# Shaping a minibinder for a methionine sulfoxide reductase

Our target is peptide-methionine (S)-S-oxide reductase from Apatococcus, a member of an enzyme family that repairs oxidized methionine.

Here is its sequence, which may cover just one domain: MASNGNVPSNLETATFGMGCFWSPDATFSKVEGVVKTSVGYTGGSNPEPTYNSVCSNDGHTEAIKVVYDPSKVSYEQLLKTFITHHDPSRASGKAQYKSGIWTHDESQEAAARKVLQDYTDSHNGKQVATSVEPAGAWHDAEDYHQKYYVKETASTMI

And here is our starting minibinder, 86 residues long: QPIEYLSKEQQEELKKDFSQPIPKTAVEMMMFINNILKRLGKNKQFAREMLGIMLIAKMADMNDEEIDSNKLWKKLKRVVKKFSKQ

A model of the two together, with the target as the first chain:
């Protein structure tokens, strides 16, 4: 079994909905091994969503797309960040704020379902509202919605 | 940090925006602010402050709560005034 010494850099993508998408952008961008984050809309059928159409309940969810280096951070670690930074048992009346995991392969689906089952087991049988579904079309949110908290570091640290 | 003030043209357009009825619901307030940012969002200082006010409406919307429209309107006007001075 030979190592060629030139292991290609393979980046992976994780997609989560956890309510308003500004806080997750800051949360995930600080995780070592996360290469890029963007906030956007997914899970609905509108082919050209905007912030306004999503606010008008077009079926899309506010979500974070996380591009990561799996040699530095695992999908399971990202799932832990997801589960601990919002309430997965809170059902939203609006698709816009839905708790959701959009999976990019079968390994992600299995890990996601296991983390949600572990949550239920460790919380006295509490039922999760989080959906698990295959990732579909992704739509970046408008530029002024990107990196809202990430750029506000110096003045707020006083 | 020096304020990146709005241009006279931008200030005049905002006067037109603020001549509309005060948005009554959280969704209407979020959309009002977003419509301004579609035009003025390249001014990052201004956008950040406007988005801070939008967050109040978003939190109310997430929690199925009503907003205090007059209070948010006053906050929006204060931001516009801050960025309209030389």

The target's site is rich in aromatic side chains, including Trp22, Tyr51, Tyr97, Tyr144, His145 and Tyr148, with polar and charged neighbors such as Asn52, Lys94 and Glu152. The binder meets it through helices 2 and 3.

All structures and binding effects here are computed predictions, not experimental findings. Each trial makes substitutions in the best design so far, which we call the template, and is judged against it.

## Trial 1: L37W/M54K/L55R

The predicted interaction of the L37W/M54K/L55R variant loses strength against the template. The binder's Trp37 reaches beyond target Tyr144 to His145 and Tyr148, while its Lys54 loses methionine's contact with His145. Binder Lys44 also gives up a salt bridge to target Asp143. Both new positive side chains lie against target Trp22, so replacing hydrophobic packing with charge may be costly, though we cannot separate the effects.

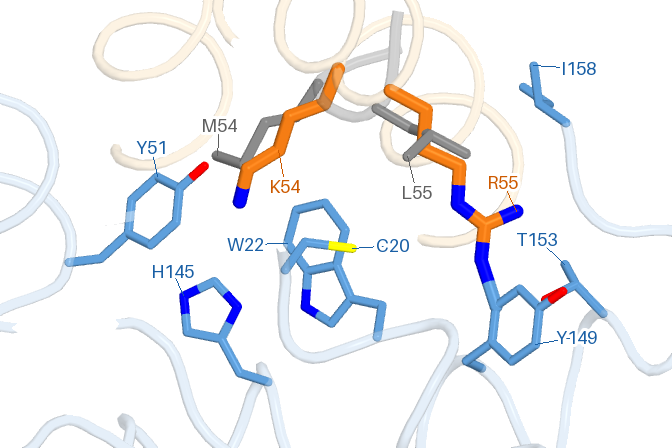
M54K/L55R near target Trp22, Tyr51 and His145, with old side chains in gray, new ones in orange and target residues in blue. Only one of the repeated predictions is pictured each time, with dashes for its possible hydrogen bonds; a bond that most other predictions lack is treated as absent in the text.

## Trial 2: N34L/G41Y/D61K

With N34L/G41Y/D61K, the modelled association seems to deteriorate sharply. The variant has no reliable placement, so we reason from the template. There, binder Asn34 hydrogen bonds to target Asn52, Tyr144 and His145, which a leucine side chain cannot do. Binder Asp61 pairs with target Lys94, which lysine would presumably repel. Added bulk at the binder's loop residue Gly41 could also contribute.

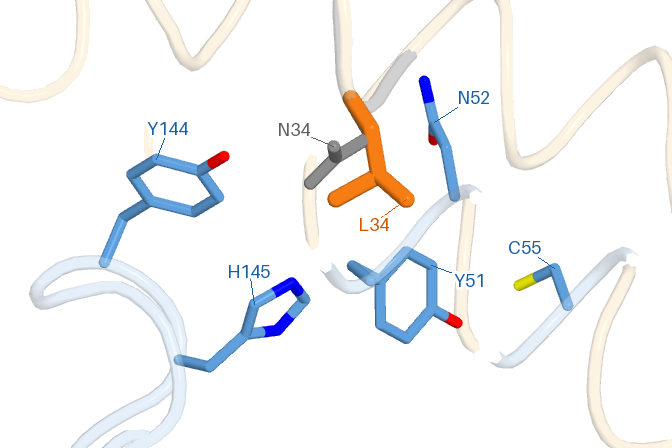
N34L, superimposed on the template's pose, among target Asn52, Tyr144 and His145.

## Trial 3: M31G/N34F/L55M

With M31G/N34F/L55M in place, predicted binding falls steeply. Glycine removes the binder's Met31 packing against target Asn52 and Cys55. Binder Phe34 rests on target Tyr51 and Asn52 but lacks asparagine's hydrogen bonds. Since binder Met55 keeps target Trp22 and adds Cys20, the losses on helix 2 are the likelier cause.

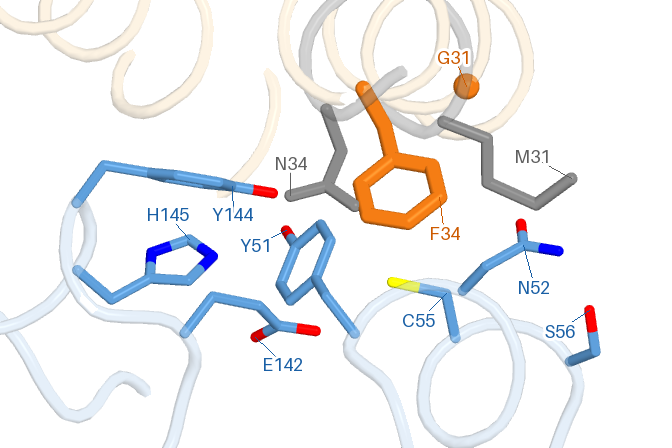
M31G/N34F beside target Tyr51, Asn52 and Cys55.

## Trial 4: V27Q

With V27Q, computed binding weakens. The binder's Val27 sits against target Cys55, and glutamine exchanges that packing for a hydrogen bond to the same residue's backbone. A polar group must shed water to make such a bond, and here the return may not cover the cost.

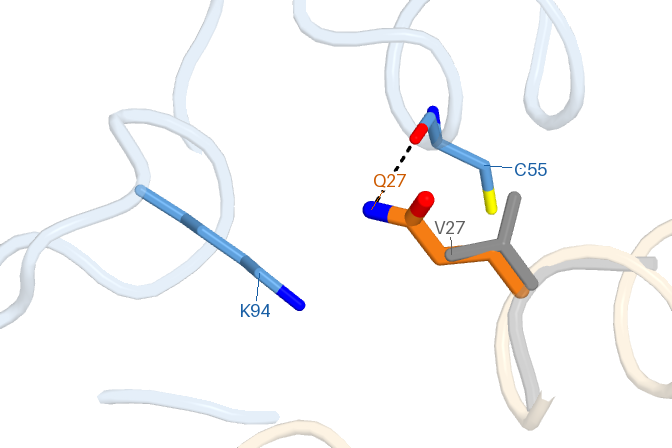
V27Q with target Cys55 and Lys94.

## Trial 5: K38E

K38E is probably a better binder, by prediction, and becomes our template. Both lysine and glutamate only graze target Asn52 and Tyr144, while binder Arg48 loses its packing against target Tyr148. These contacts do not explain the gain.

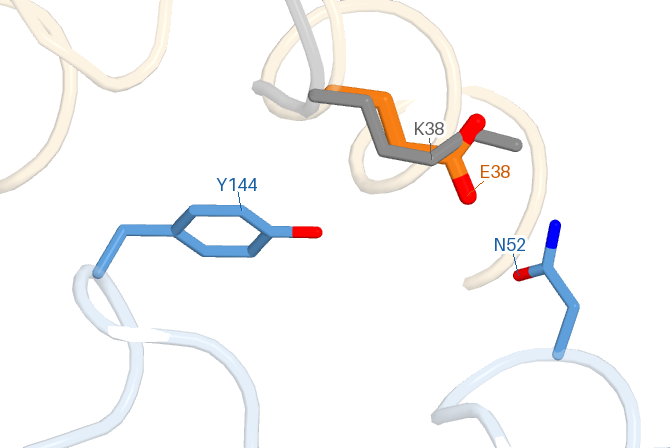
K38E near target Asn52 and Tyr144.

## Trial 6: M30I/R48A/L55K

The modelled interaction of M30I/R48A/L55K keeps about the strength of the template, which we retain. Binder Ile30 settles against target Tyr51, which methionine only brushes, and binder Lys55 adds a salt bridge to target Glu152 while staying on Trp22. However, binder positions 48 and 52 lose their hydrogen bonds to target Tyr148. The gains and losses plausibly cancel.

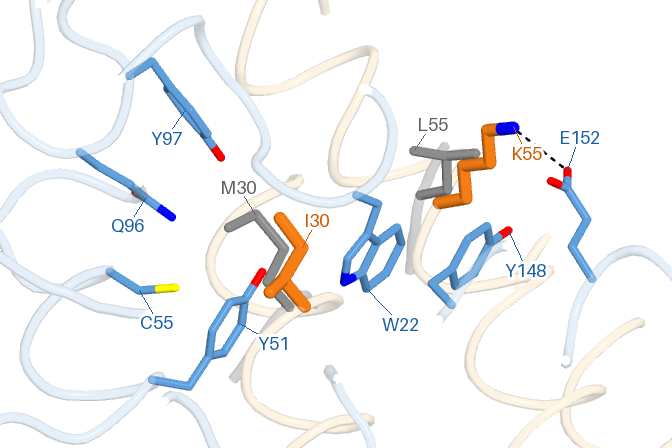
M30I/L55K with target Trp22, Tyr51, Tyr148 and Glu152.

## Trial 7: T25S/M50F/K58N

With T25S/M50F/K58N, the predicted association seems to deteriorate greatly, leaving no trustworthy bound arrangement. In the template, binder Lys58 lies along target Cys20 and Trp22, hydrogen bonds to Tyr51 and pairs with the target's Glu62. A short, polar asparagine may fit poorly there. Binder positions 25 and 50 make no lasting target contact, but changing them could disturb the binder's own fold, so the cause stays open.

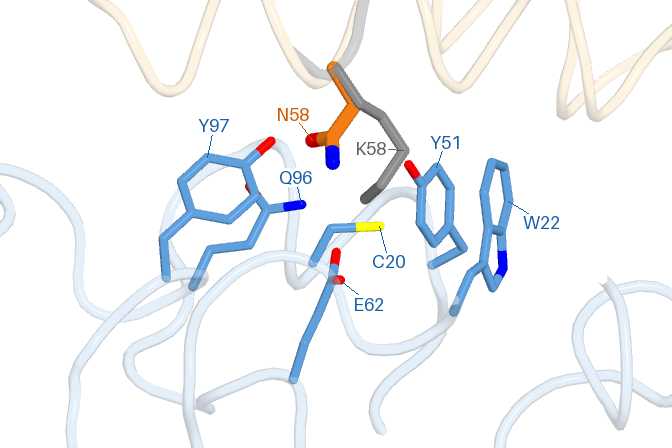
K58N, overlaid on the template's pose, near target Cys20, Trp22, Tyr51 and Glu62.

## Trial 8: E38D/L55D/M62R

With E38D/L55D/M62R in place, expected binding stays roughly level, and the template stands. The binder's Asp38 and Asp55 gain hydrogen bonds to target Tyr144 and Tyr149, respectively. But Asp38 also approaches target Glu142, and binder Arg62 loses methionine's contact with target Cys20 while nearing Arg90. Repulsion between like charges may offset the new bonds.

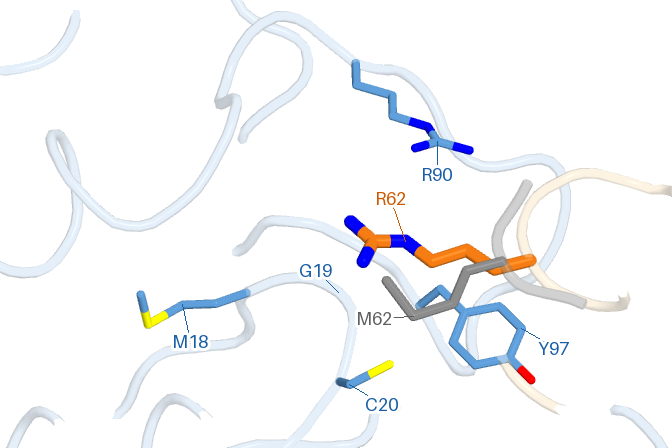
M62R beside target Gly19, Cys20, Arg90 and Tyr97.

## Trial 9: M31A

M31A is predicted to be a much worse binder. The binder's Met31 rests against target Asn52 and Cys55, whereas alanine scarcely reaches Asn52. The backbone hydrogen bond from binder Gly52 to target Tyr148 also disappears. Because this substitution stands alone, we have good reason to infer that position 31 needs some reach.

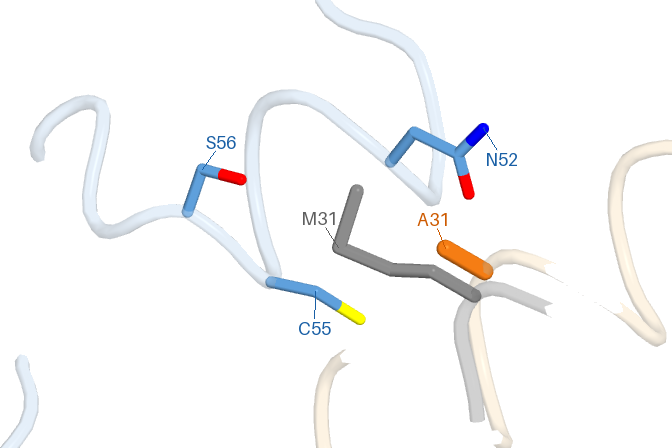
M31A opposite target Asn52, Cys55 and Ser56.

## Trial 10: L37F/K58A/D61E

With L37F/K58A/D61E, modelled binding weakens drastically, and the binder's position becomes uncertain. Phenylalanine adds bulk where binder Leu37 meets target Tyr144, and alanine removes most of binder Lys58. Glutamate keeps the charge of binder Asp61, but its extra length might misalign the bonds to target Lys94 and Tyr97. We cannot assign the loss to any one substitution.

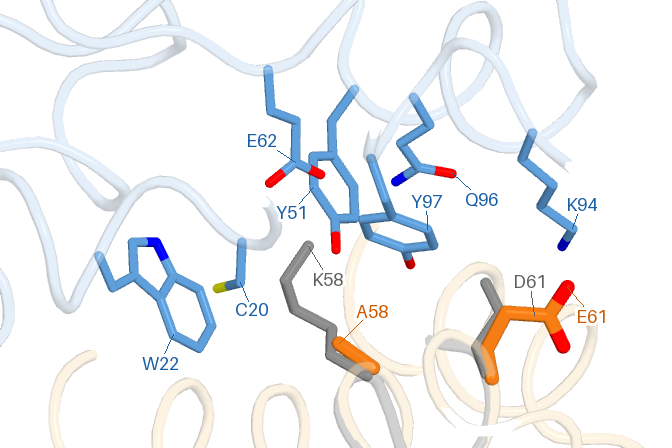
K58A/D61E, placed on the template's pose, with target Tyr51, Glu62, Lys94 and Tyr97.

## Trial 11: M30R/L37K/L51Y

The computed interaction of M30R/L37K/L51Y loses a great deal of strength against the template. No dependable complex emerges, so consider the old contacts: binder Leu37 touches target Tyr144, and binder Leu51 lies against target Trp22 and Tyr148. Charges at binder positions 30 and 37, together with a larger ring at 51, may disrupt a hydrophobic face suited to these aromatics.

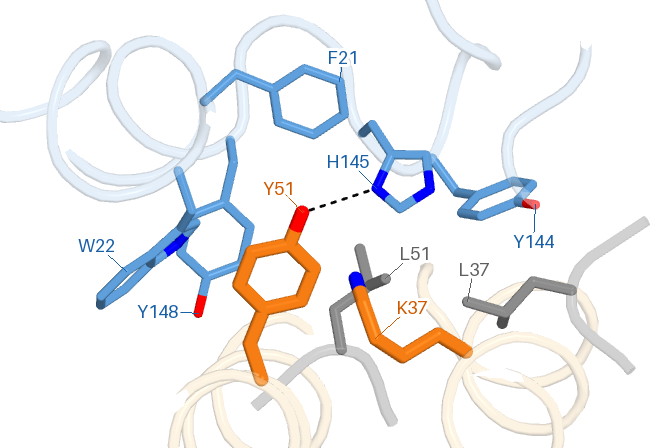
L37K/L51Y near target Trp22, Tyr144 and Tyr148.

## Trial 12: E38G/R48F/M54R

With E38G/R48F/M54R, the predicted association seems to deteriorate severely, with no well-defined docking. In the template, binder Met54 nestles among target Trp22, Tyr51 and His145, probably an awkward place for arginine's charge. Phenylalanine cannot reproduce binder Arg48's hydrogen bond to the target's Tyr148 backbone, and glycine may loosen helix 2.

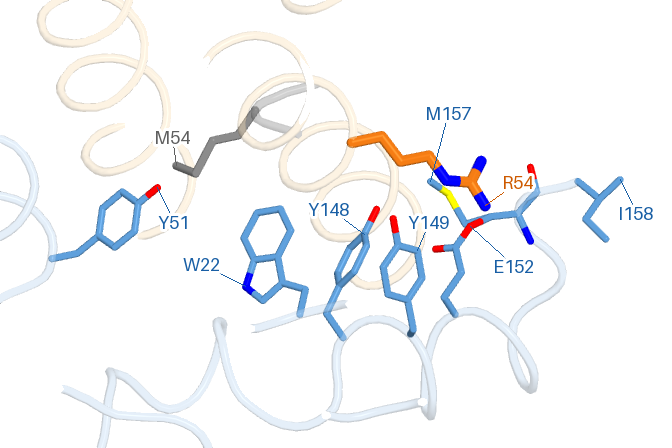
M54R, superimposed on the template's pose, beside target Trp22, Tyr51 and Tyr148.

## Trial 13: M31K/R48M/L55Y

With M31K/R48M/L55Y in place, predicted binding rises, and we carry all three into the template. Binder Lys31 keeps the packing against target Asn52, lets go of Cys55 and adds a hydrogen bond to Ser56, consistent with a need for reach. Binder Met48 exchanges arginine's hydrogen bond for packing against target Tyr148 and Lys151. Binder Tyr55 takes over leucine's contact with target Trp22. Any of these could contribute.

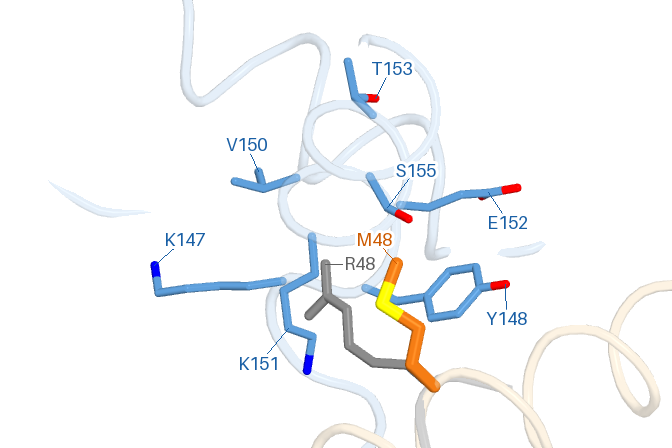
R48M alongside target Tyr148, Lys151 and Glu152.

## Trial 14: K31R/K44R/M54P

With K31R/K44R/M54P, computed binding weakens sharply, and the binder cannot be placed with confidence. The arginines preserve the charges of binder Lys31, near target Ser56, and binder Lys44, paired with target Asp143. Proline is the more natural suspect, since it could distort helix 3 just where binder Met54 meets the target's aromatic rings, but this trial does not isolate it.

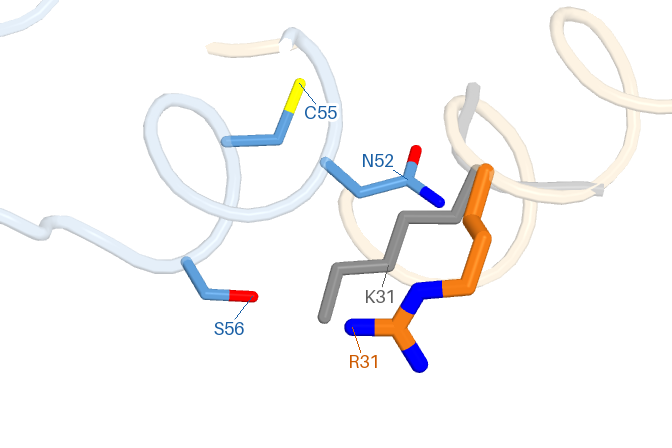
K31R, overlaid on the template's pose, near target Asn52, Cys55 and Ser56.

## Trial 15: K31S/M48K/Y55F

K31S/M48K/Y55F is probably a worse binder, as modelled. Binder Ser31 loses the hydrogen bond to target Ser56 and only skims Asn52. Binder Lys48 gains a salt bridge to target Glu152 but surrenders the packing against Tyr148 and Lys151. Since binder Phe55 still meets target Trp22, the lost contacts elsewhere seem the better explanation.

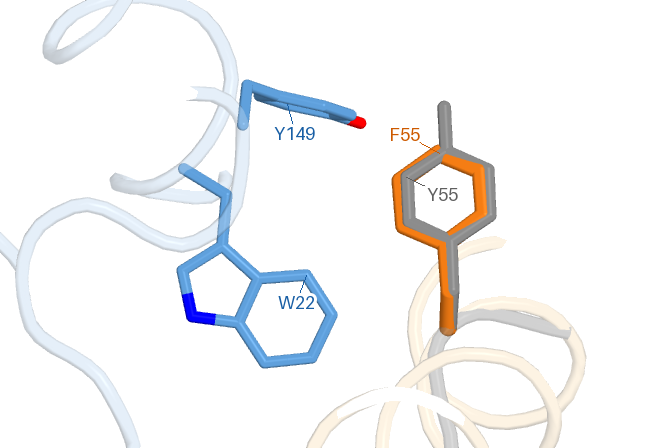
Y55F with target Trp22 and Tyr149.

## Trial 16: N70D

The predicted interaction of N70D keeps roughly the template's strength, and the substitution is not carried forward. Binder position 70 lies on helix 4, where neither asparagine nor aspartate consistently touches the target, which probably explains the indifference.

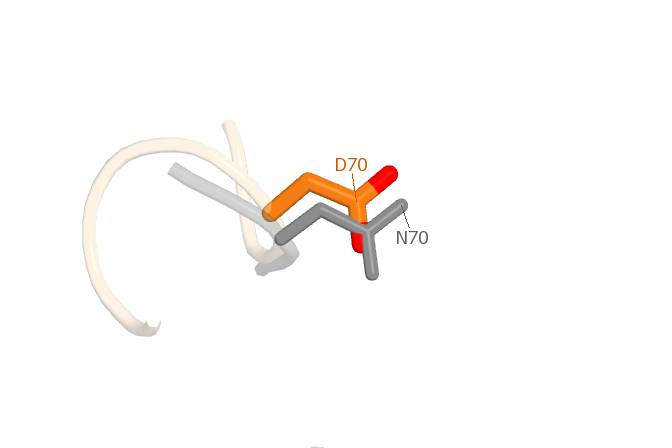
N70D, with no target residue close enough to draw.

## Trial 17: M54L/K58A/Q86R

With M54L/K58A/Q86R, the modelled association seems to improve, giving us a new template. Binder Leu54 keeps target Tyr51 but leaves Trp22 and His145. Binder Ala58 gives up lysine's packing, hydrogen bond and salt bridge, and the terminal Arg86 makes no stable target contact. Elsewhere, binder Met30 gains packing against target Tyr51, while binder Leu51 loses target Trp22.

The contacts do not readily explain this gain. Notice, though, that K58A also appears in trial 10: the same substitution can belong to very different outcomes, depending on its company.

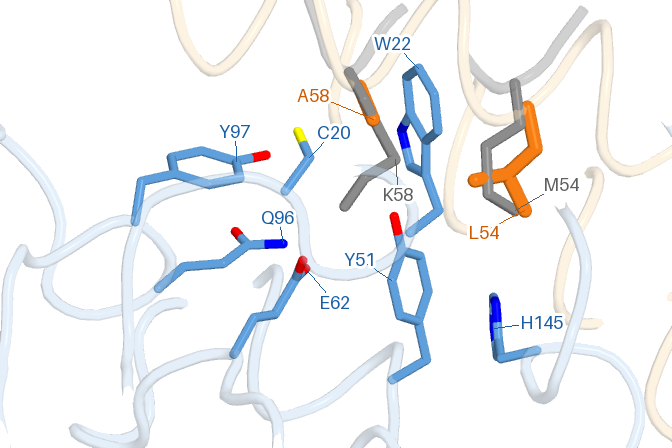
M54L/K58A among target Trp22, Tyr51, Glu62 and His145.

## What this target wants from a binder

Our best design comes from trial 17 and carries M31K/K38E/R48M/M54L/L55Y/K58A/Q86R. It is predicted to bind far better than the start, with a confidently modelled interface.

Here is its sequence: QPIEYLSKEQQEELKKDFSQPIPKTAVEMMKFINNILERLGKNKQFAMEMLGILYIAAMADMNDEEIDSNKLWKKLKRVVKKFSKR

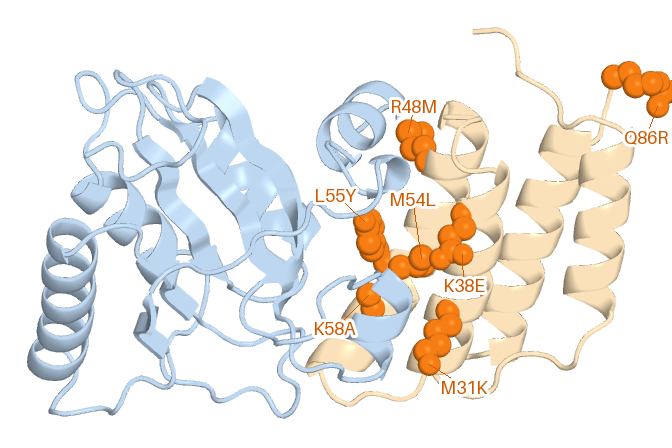
The whole final complex, with the target in pale blue, the binder in pale orange and side chains that differ from the start as orange spheres.

On the binder's helix 2, the predictions favor nonpolar valine over glutamine at 27, against target Cys55, and a long side chain such as methionine or lysine at 31, against target Asn52. They also prefer glutamate to lysine at 38, for unclear reasons. Single substitutions support each of these positions. With less certainty, they favor keeping binder Asn34 for its hydrogen bonds to target Asn52, Tyr144 and His145, and binder Leu37 against Tyr144.

On helix 3, they favor methionine or leucine at 48, 51 and 54, facing target Tyr148 and Tyr51. Binder Asp61 supplies a short acid for target Lys94 and Tyr97, while binder Met62 covers target Gly19 and Cys20. Binder position 55 ends as tyrosine but stays on target Trp22 with quite varied side chains, and the salt bridge from binder Lys58 is dispensable in the final setting.

The predictions argue against small residues at binder position 31 and, on evidence from combined substitutions only, against hydrophobic replacements at 34, positive charge or proline at 54, and changes to Leu37 or Asp61. Above all, they favor preserving close packing, since a new hydrogen bond or salt bridge does not reliably make up for losing it.